A leucine set between an alanine and an arginine on a helix marks this site on the Death on curing protein from Micromonosporaceae. The binder is a nanobody, numbered sequentially along its chain.

Target, possibly one domain of the protein: MTRFWPDAEDLLLLLSGSTASRTIVRDGGILFAAAARPHAHLLDGRVYPTPIDRAAALLHAIMVWRPLDMWNASLGWMAADVCLERSGLVLDMPAKERMALTDAMASGEVDSVDEIALRLSPYLGMPA

Starting design: EVQLVESGGGLVQAGGSLRLSCVASGIIDRMEIVAWYRQPPGNERDWVATINEDSSRIADSVKGRFTVSRDNAKNTLYLQMNSLEPEDTATYYCWDLAEIIWGQGTLVTVSS

Predicted structure:
């Protein structure tokens, strides 16, 4: 049985090889919640039934709920990349497009998982 | 297991229209999120359109000429292609982004 990725510690480890550490955690409860979101079940079903919905939900939670004092955008995108990769997808989305979507999430212009998933879909592919 | 079968391709003159179909079968009752991609001869794959239950997006290069729709009762996705240009010549694939599977493709050739 494959353990579900991520948990909160998995998210922090994405940044361990960069400039981040757990000392920048703004709210550990929010970090836990962001990590748990893709996993959510309601009643008898998964809230986010597809890999792209799960990656979008994770990205949105990190971006909007801001579990860290800083580098939430970096964490969100690294987490989304890994989440998709673990499901057999590669996200080849240019930095300019990532920044535009980041700004749209921050402003509230884009605030639904379904729309985020649609915005990611042009840049998905199979690993080489 | 989900299987995808594209159909509706063929030879058409510039300015013409075609409707492509993507039919899903197997265990899946419906397609959650599906994309159309195309691969022009000798070129890299291009995204064309994506549709989920509520919304769709169309690539700018074909916006206004192509539309995507679905028939949930038949578990079928459609790509309506109007005002076709020679640059639209490609093999068109549907891709079920939930199950990470591709169809075999259907060839569209647009002659001038």

That leucine, target L118, lies against the binder's CDR2. CDR1 meets target T50 and I52, while CDR3 reaches target L89 and the loop from L124 to M126. Every structure and effect here comes from a model's prediction, not from measurement. Edits are to the binder, and each variant is compared with the reference, the best design so far.

## Variant 1: T50F, R57Y, I100E

Predicted binding is much weaker, and the starting design remains the reference. Binder T50 and R57 both lie against target L118, and binder I100 against target L89; the edited nanobody cannot be placed reliably. Phenylalanine cannot keep T50's side-chain hydrogen bonding near target S121, one possible cause among several.

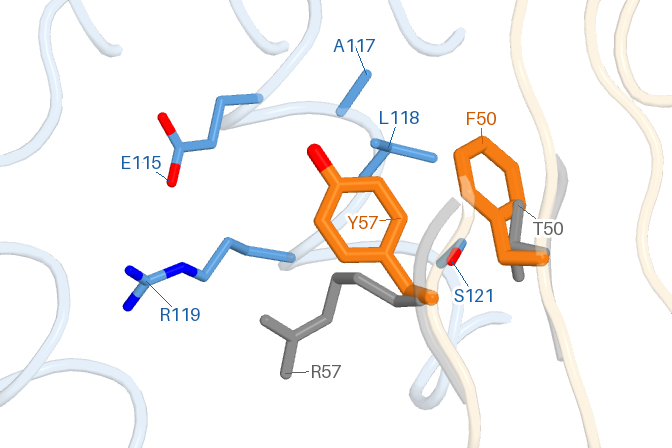
R57Y and T50F laid onto the earlier pose near target L118, R119 and S121, with old side chains gray, new ones orange and target residues blue. In every panel, a dashed line is a polar contact in that particular model; only those that persist from model to model count as bonds in the text.

## Variant 2: I33Y, L97I, A98V

The predicted effect is positive, and this becomes the reference. In CDR1, I33 meets only target I52, whereas Y33 also covers T50 and A117 and hydrogen-bonds to D53. In CDR3, I97 adds target I52 and L89 to its L124 contact, and V98 stays on target T50. A ring with a polar tip plausibly suits this mixed hydrophobic and acidic patch, though the edits share the credit.

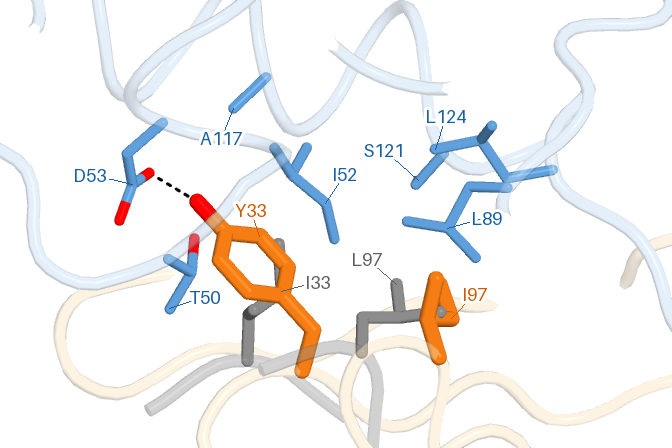
I33Y and L97I among target T50, I52, D53, L89 and L124.

## Variant 3: Y33L, S55L, W95K

The model finds this variant far less likely to bind and gives it no dependable position. Leucine cannot supply Y33's hydrogen bond to target D53, and lysine puts a charge where W95 rests on target G125 and M126. Either could matter; S55 only grazes the target.

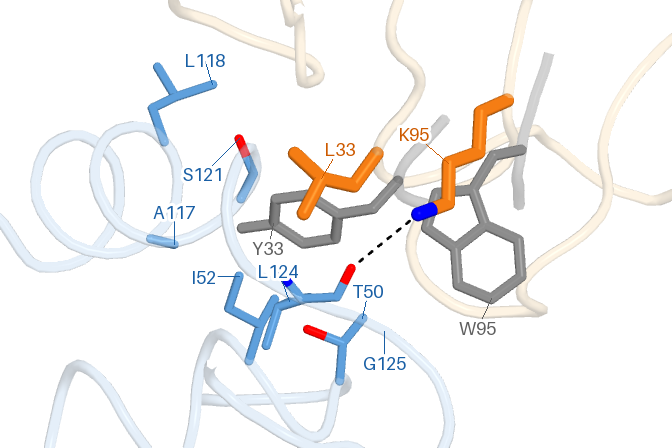
Y33L and W95K near target I52, A117, L124 and G125.

## Variant 4: D54G, R57Y

Predicted binding is stronger, so both edits join the reference. Each removes a like-charge pairing in CDR2: binder D54 near target D114, and binder R57 near target R119. G54 makes no lasting contact, while Y57 keeps target L118 and R119 and adds P122. Less repulsion and broader packing could both contribute.

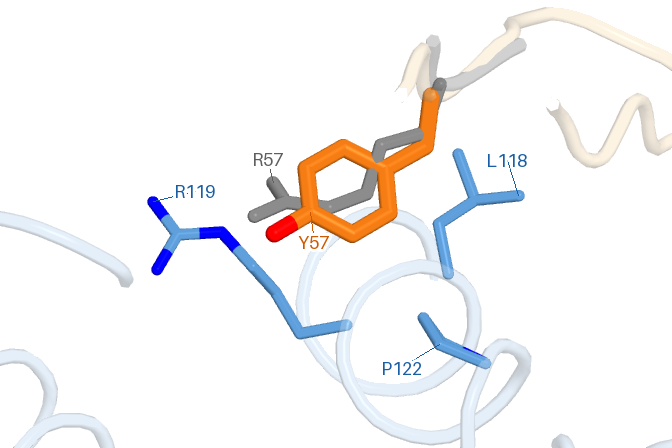
R57Y against target L118, R119 and P122.

## Variant 5: S56T, I100K

The predicted effect is strongly negative, and neither edit is kept. In the reference, S56 brushes target L118 and I100 sits on target L89. With no trustworthy pose for the variant, the contacts cannot say which edit is responsible.

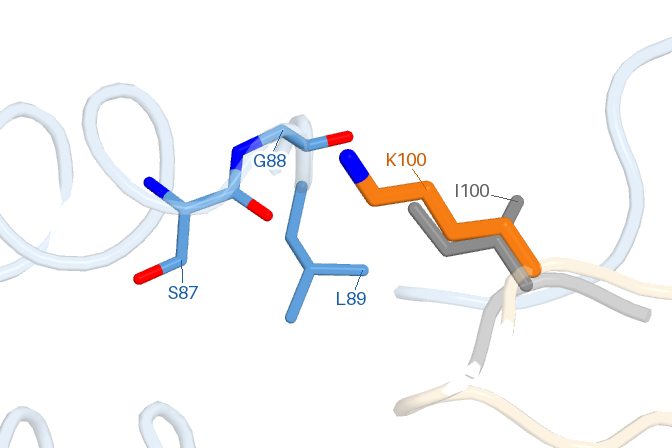
I100K laid onto the earlier pose beside target S87, G88 and L89.

## Variant 6: Y57N, V98A

Binding is far less likely, by the model, which settles on no clear arrangement. Both side chains shrink: Y57 covers target L118, R119 and P122, and V98 touches target T50. Lost packing is a reasonable inference.

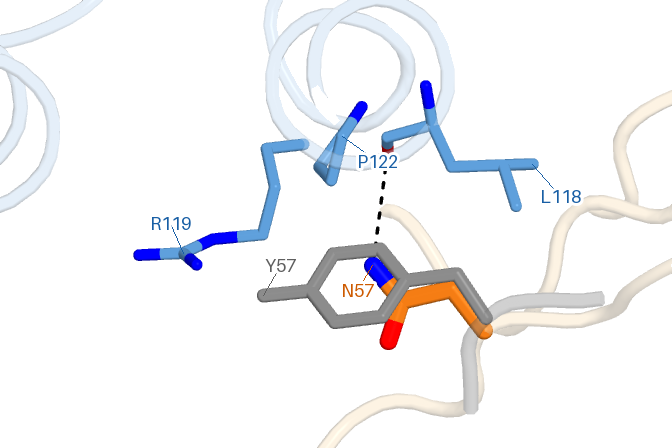
Y57N near target L118, R119 and P122.

## Variant 7: I51L, S56G, Y57S

Predicted binding is much weaker, and the complex is uncertain. Binder I51 and S56 only skim target L118, so the obvious loss is the ring at 57, whose reach serine cannot match. The other edits might also disturb CDR2's shape.

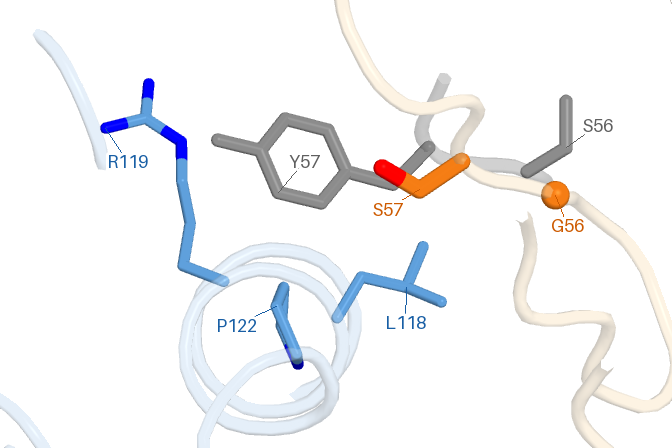
Y57S and S56G near target L118, R119 and P122.

## Variant 8: S55G, I100K

This variant is more likely to bind, by the model, and becomes the reference. Like serine, G55 hardly meets target L118. K100 keeps isoleucine's contact with target L89 and adds a hydrogen bond to the backbone of target S87, as lysine's long hydrocarbon stem and amino tip allow. Binder N52 also gains a bond to the backbone of target D114. Since I100K appears in variant 5 too, suspicion there shifts toward S56T.

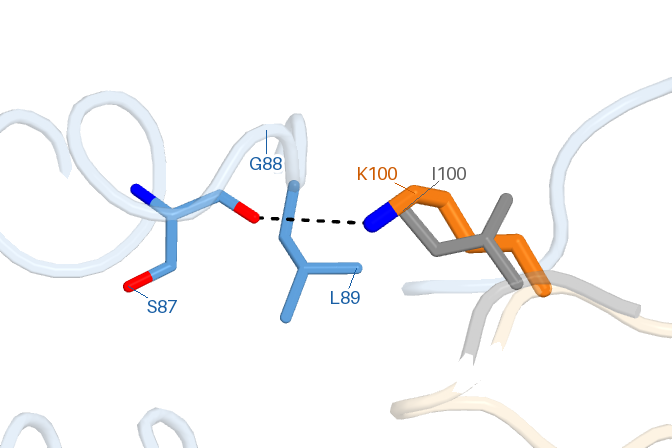
I100K beside target S87, G88 and L89.

## Variant 9: E53L, G54M, Y57E

The predicted effect is heavily negative, and no credible pose emerges. Binder E53 and G54 lie at the fringe of target D114. Glutamate at 57 might pair with target R119, but it surrenders the ring that covers L118 and P122, while methionine restricts the backbone at 54.

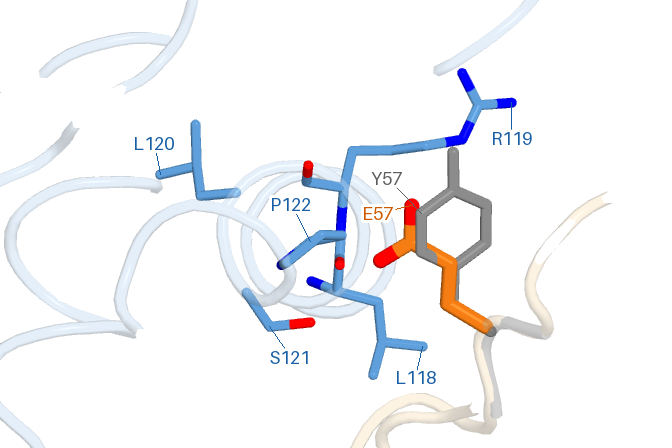
Y57E laid onto the earlier pose near target L118, R119 and P122.

## Variant 10: Y33A, G55T, Y57R

The model rates binding far less likely and cannot position the nanobody with confidence. Both interface tyrosines go, alongside the peripheral G55. Alanine is too small to span target I52 and D53, and arginine would restore a positive charge near target R119.

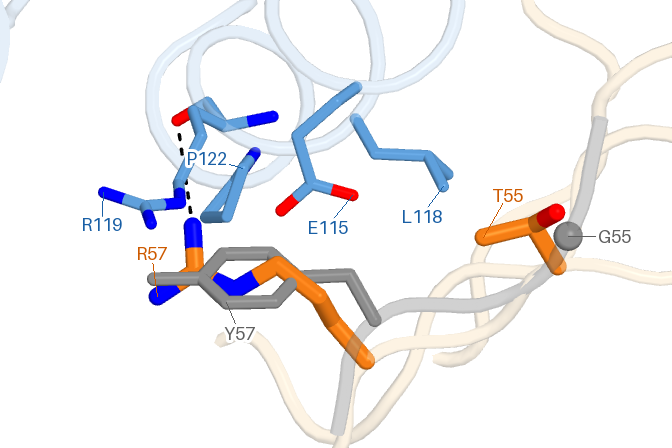
Y57R and G55T near target E115, L118, R119 and P122.

## Variant 11: Y33D, I51V, G55R

Predicted binding is much weaker. The nanobody adopts a different pose, with D33 hydrogen-bonded to target S74 and neither V51 nor R55 in steady contact. In the reference pose, aspartate would face target D53, so repulsion and the missing ring may explain the move.

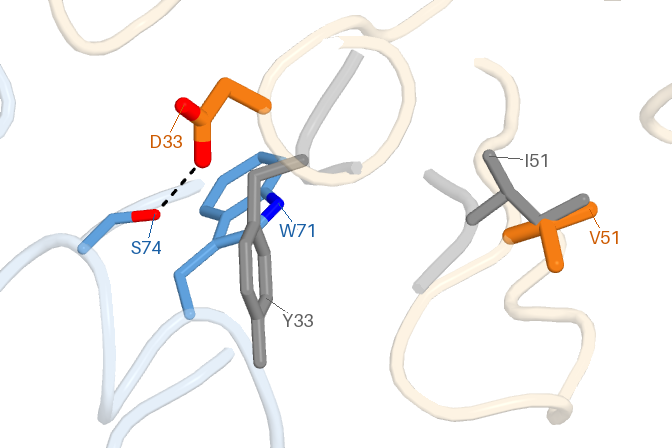
Y33D and I51V, with the old binder laid onto the new pose, and target W71 and S74.

## Variant 12: E32S, N52G

Predicted binding is essentially unchanged, and the reference stands. S32 removes a like charge near target D53, while G52 gives up the hydrogen bond to target D114 and most contact with L118. A gain and a loss may cancel, or neither may matter much.

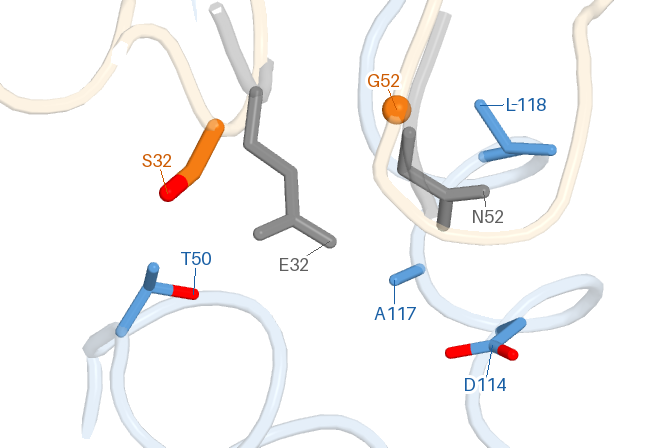
N52G and E32S near target T50, D114, A117 and L118.

## Variant 13: M31L, S56T

The predicted effect is strongly negative, with no reliable placement. Binder M31 has no stable contact and S56 only brushes target L118, so contacts do not explain it. S56T is shared with variant 5, hinting that a branched side chain here upsets CDR2.

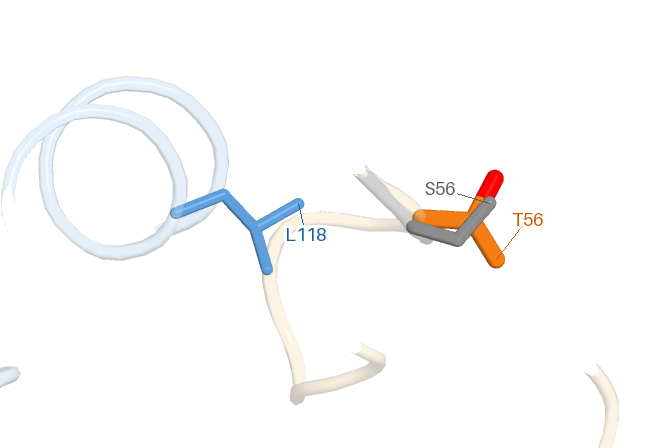
S56T laid onto the earlier pose beside target L118.

## Variant 14: G54L, S56E, K100W

By the model, this variant is far less likely to bind. The pose shifts: L54 meets target E115, L118 and R119, E56 is out of contact, and W100 trades the bond to target S87 for packing on G88, L89 and M126. Binder Y33 loses target T50 and D53, suggesting that the added bulk displaces more useful contacts.

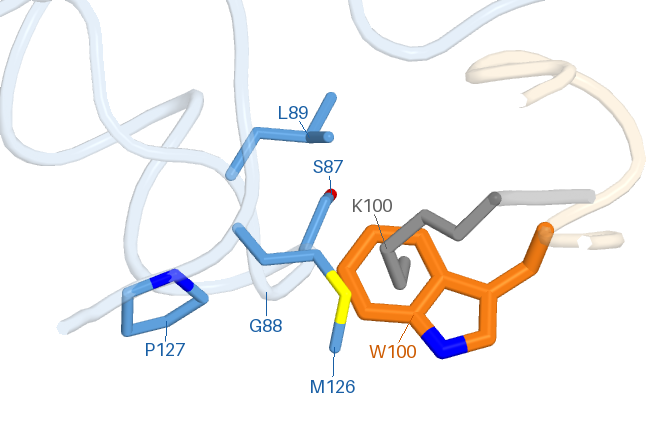
K100W among target S87, G88, L89 and M126.

## Variant 15: Y33W, I51D, G55L

Predicted binding is weaker, and the edits are dropped. W33 hydrogen-bonds to target T50 and spreads onto L118 and S121, but loses D53. D51 makes no steady contact and L55 touches target D114, while binder T50 and N52 lose their hold on target L118. The larger ring may crowd these neighbors, though the CDR2 edits could also move them.

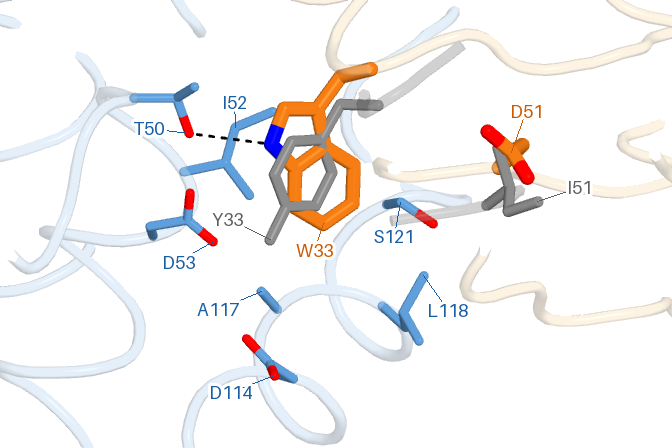
Y33W and I51D near target T50, I52, D53, D114 and L118.

## Variant 16: G54A, Y57F, I97D

The predicted effect is sharply negative, and the pose is unresolved. A54, near target D114, adds only a methyl, and F57 keeps its ring. The likeliest cause is D97, which puts a charge where isoleucine nestles against target I52, S121 and L124.

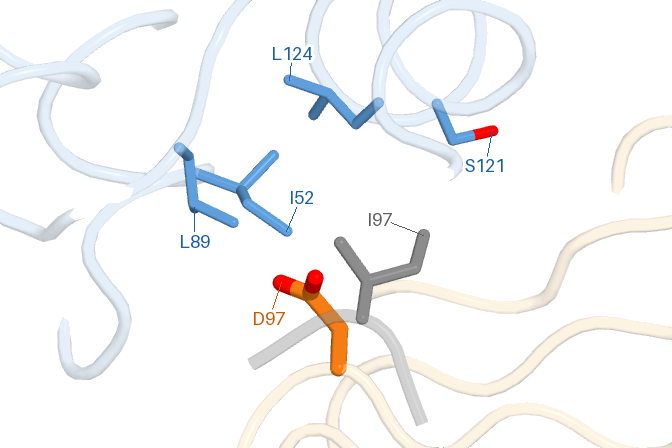
I97D laid onto the earlier pose among target I52, L89, S121 and L124.

## The final design

Variant 8 is the best overall, carrying I33Y, D54G, S55G, R57Y, L97I, A98V and I100K. Its predicted binding is much stronger than the start's, with moderate confidence in the interface.

Final sequence: EVQLVESGGGLVQAGGSLRLSCVASGIIDRMEYVAWYRQPPGNERDWVATINEGGSYIADSVKGRFTVSRDNAKNTLYLQMNSLEPEDTATYYCWDIVEKIWGQGTLVTVSS

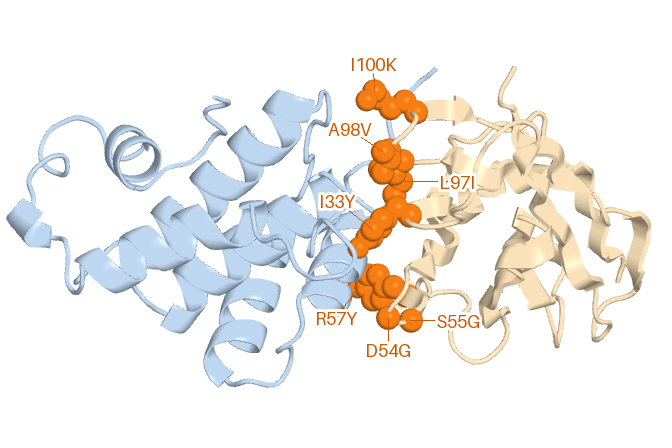
The final complex, target pale blue and binder pale orange, with side chains that differ from the start as orange spheres.

## What this target wants

No edit is tested alone, so these preferences are inferred. The predictions favor two binder tyrosines: Y33, covering target I52 and bonding to D53, and Y57, lying across target L118, R119 and P122. They also favor hydrophobic I97 and V98 against the target's I52, L124 and T50, and K100 reaching past target L89 to the S87 backbone. Binder T50 on target S121, W47 on P122 and W95 on M126 complete the interface.

In CDR2, the predictions favor glycine at 54 and 55 and serine at 56. They disfavor like charges facing target D114 and R119, small replacements for either tyrosine, charge at 95 or 97, and added bulk that pulls binder Y33 away from target D53.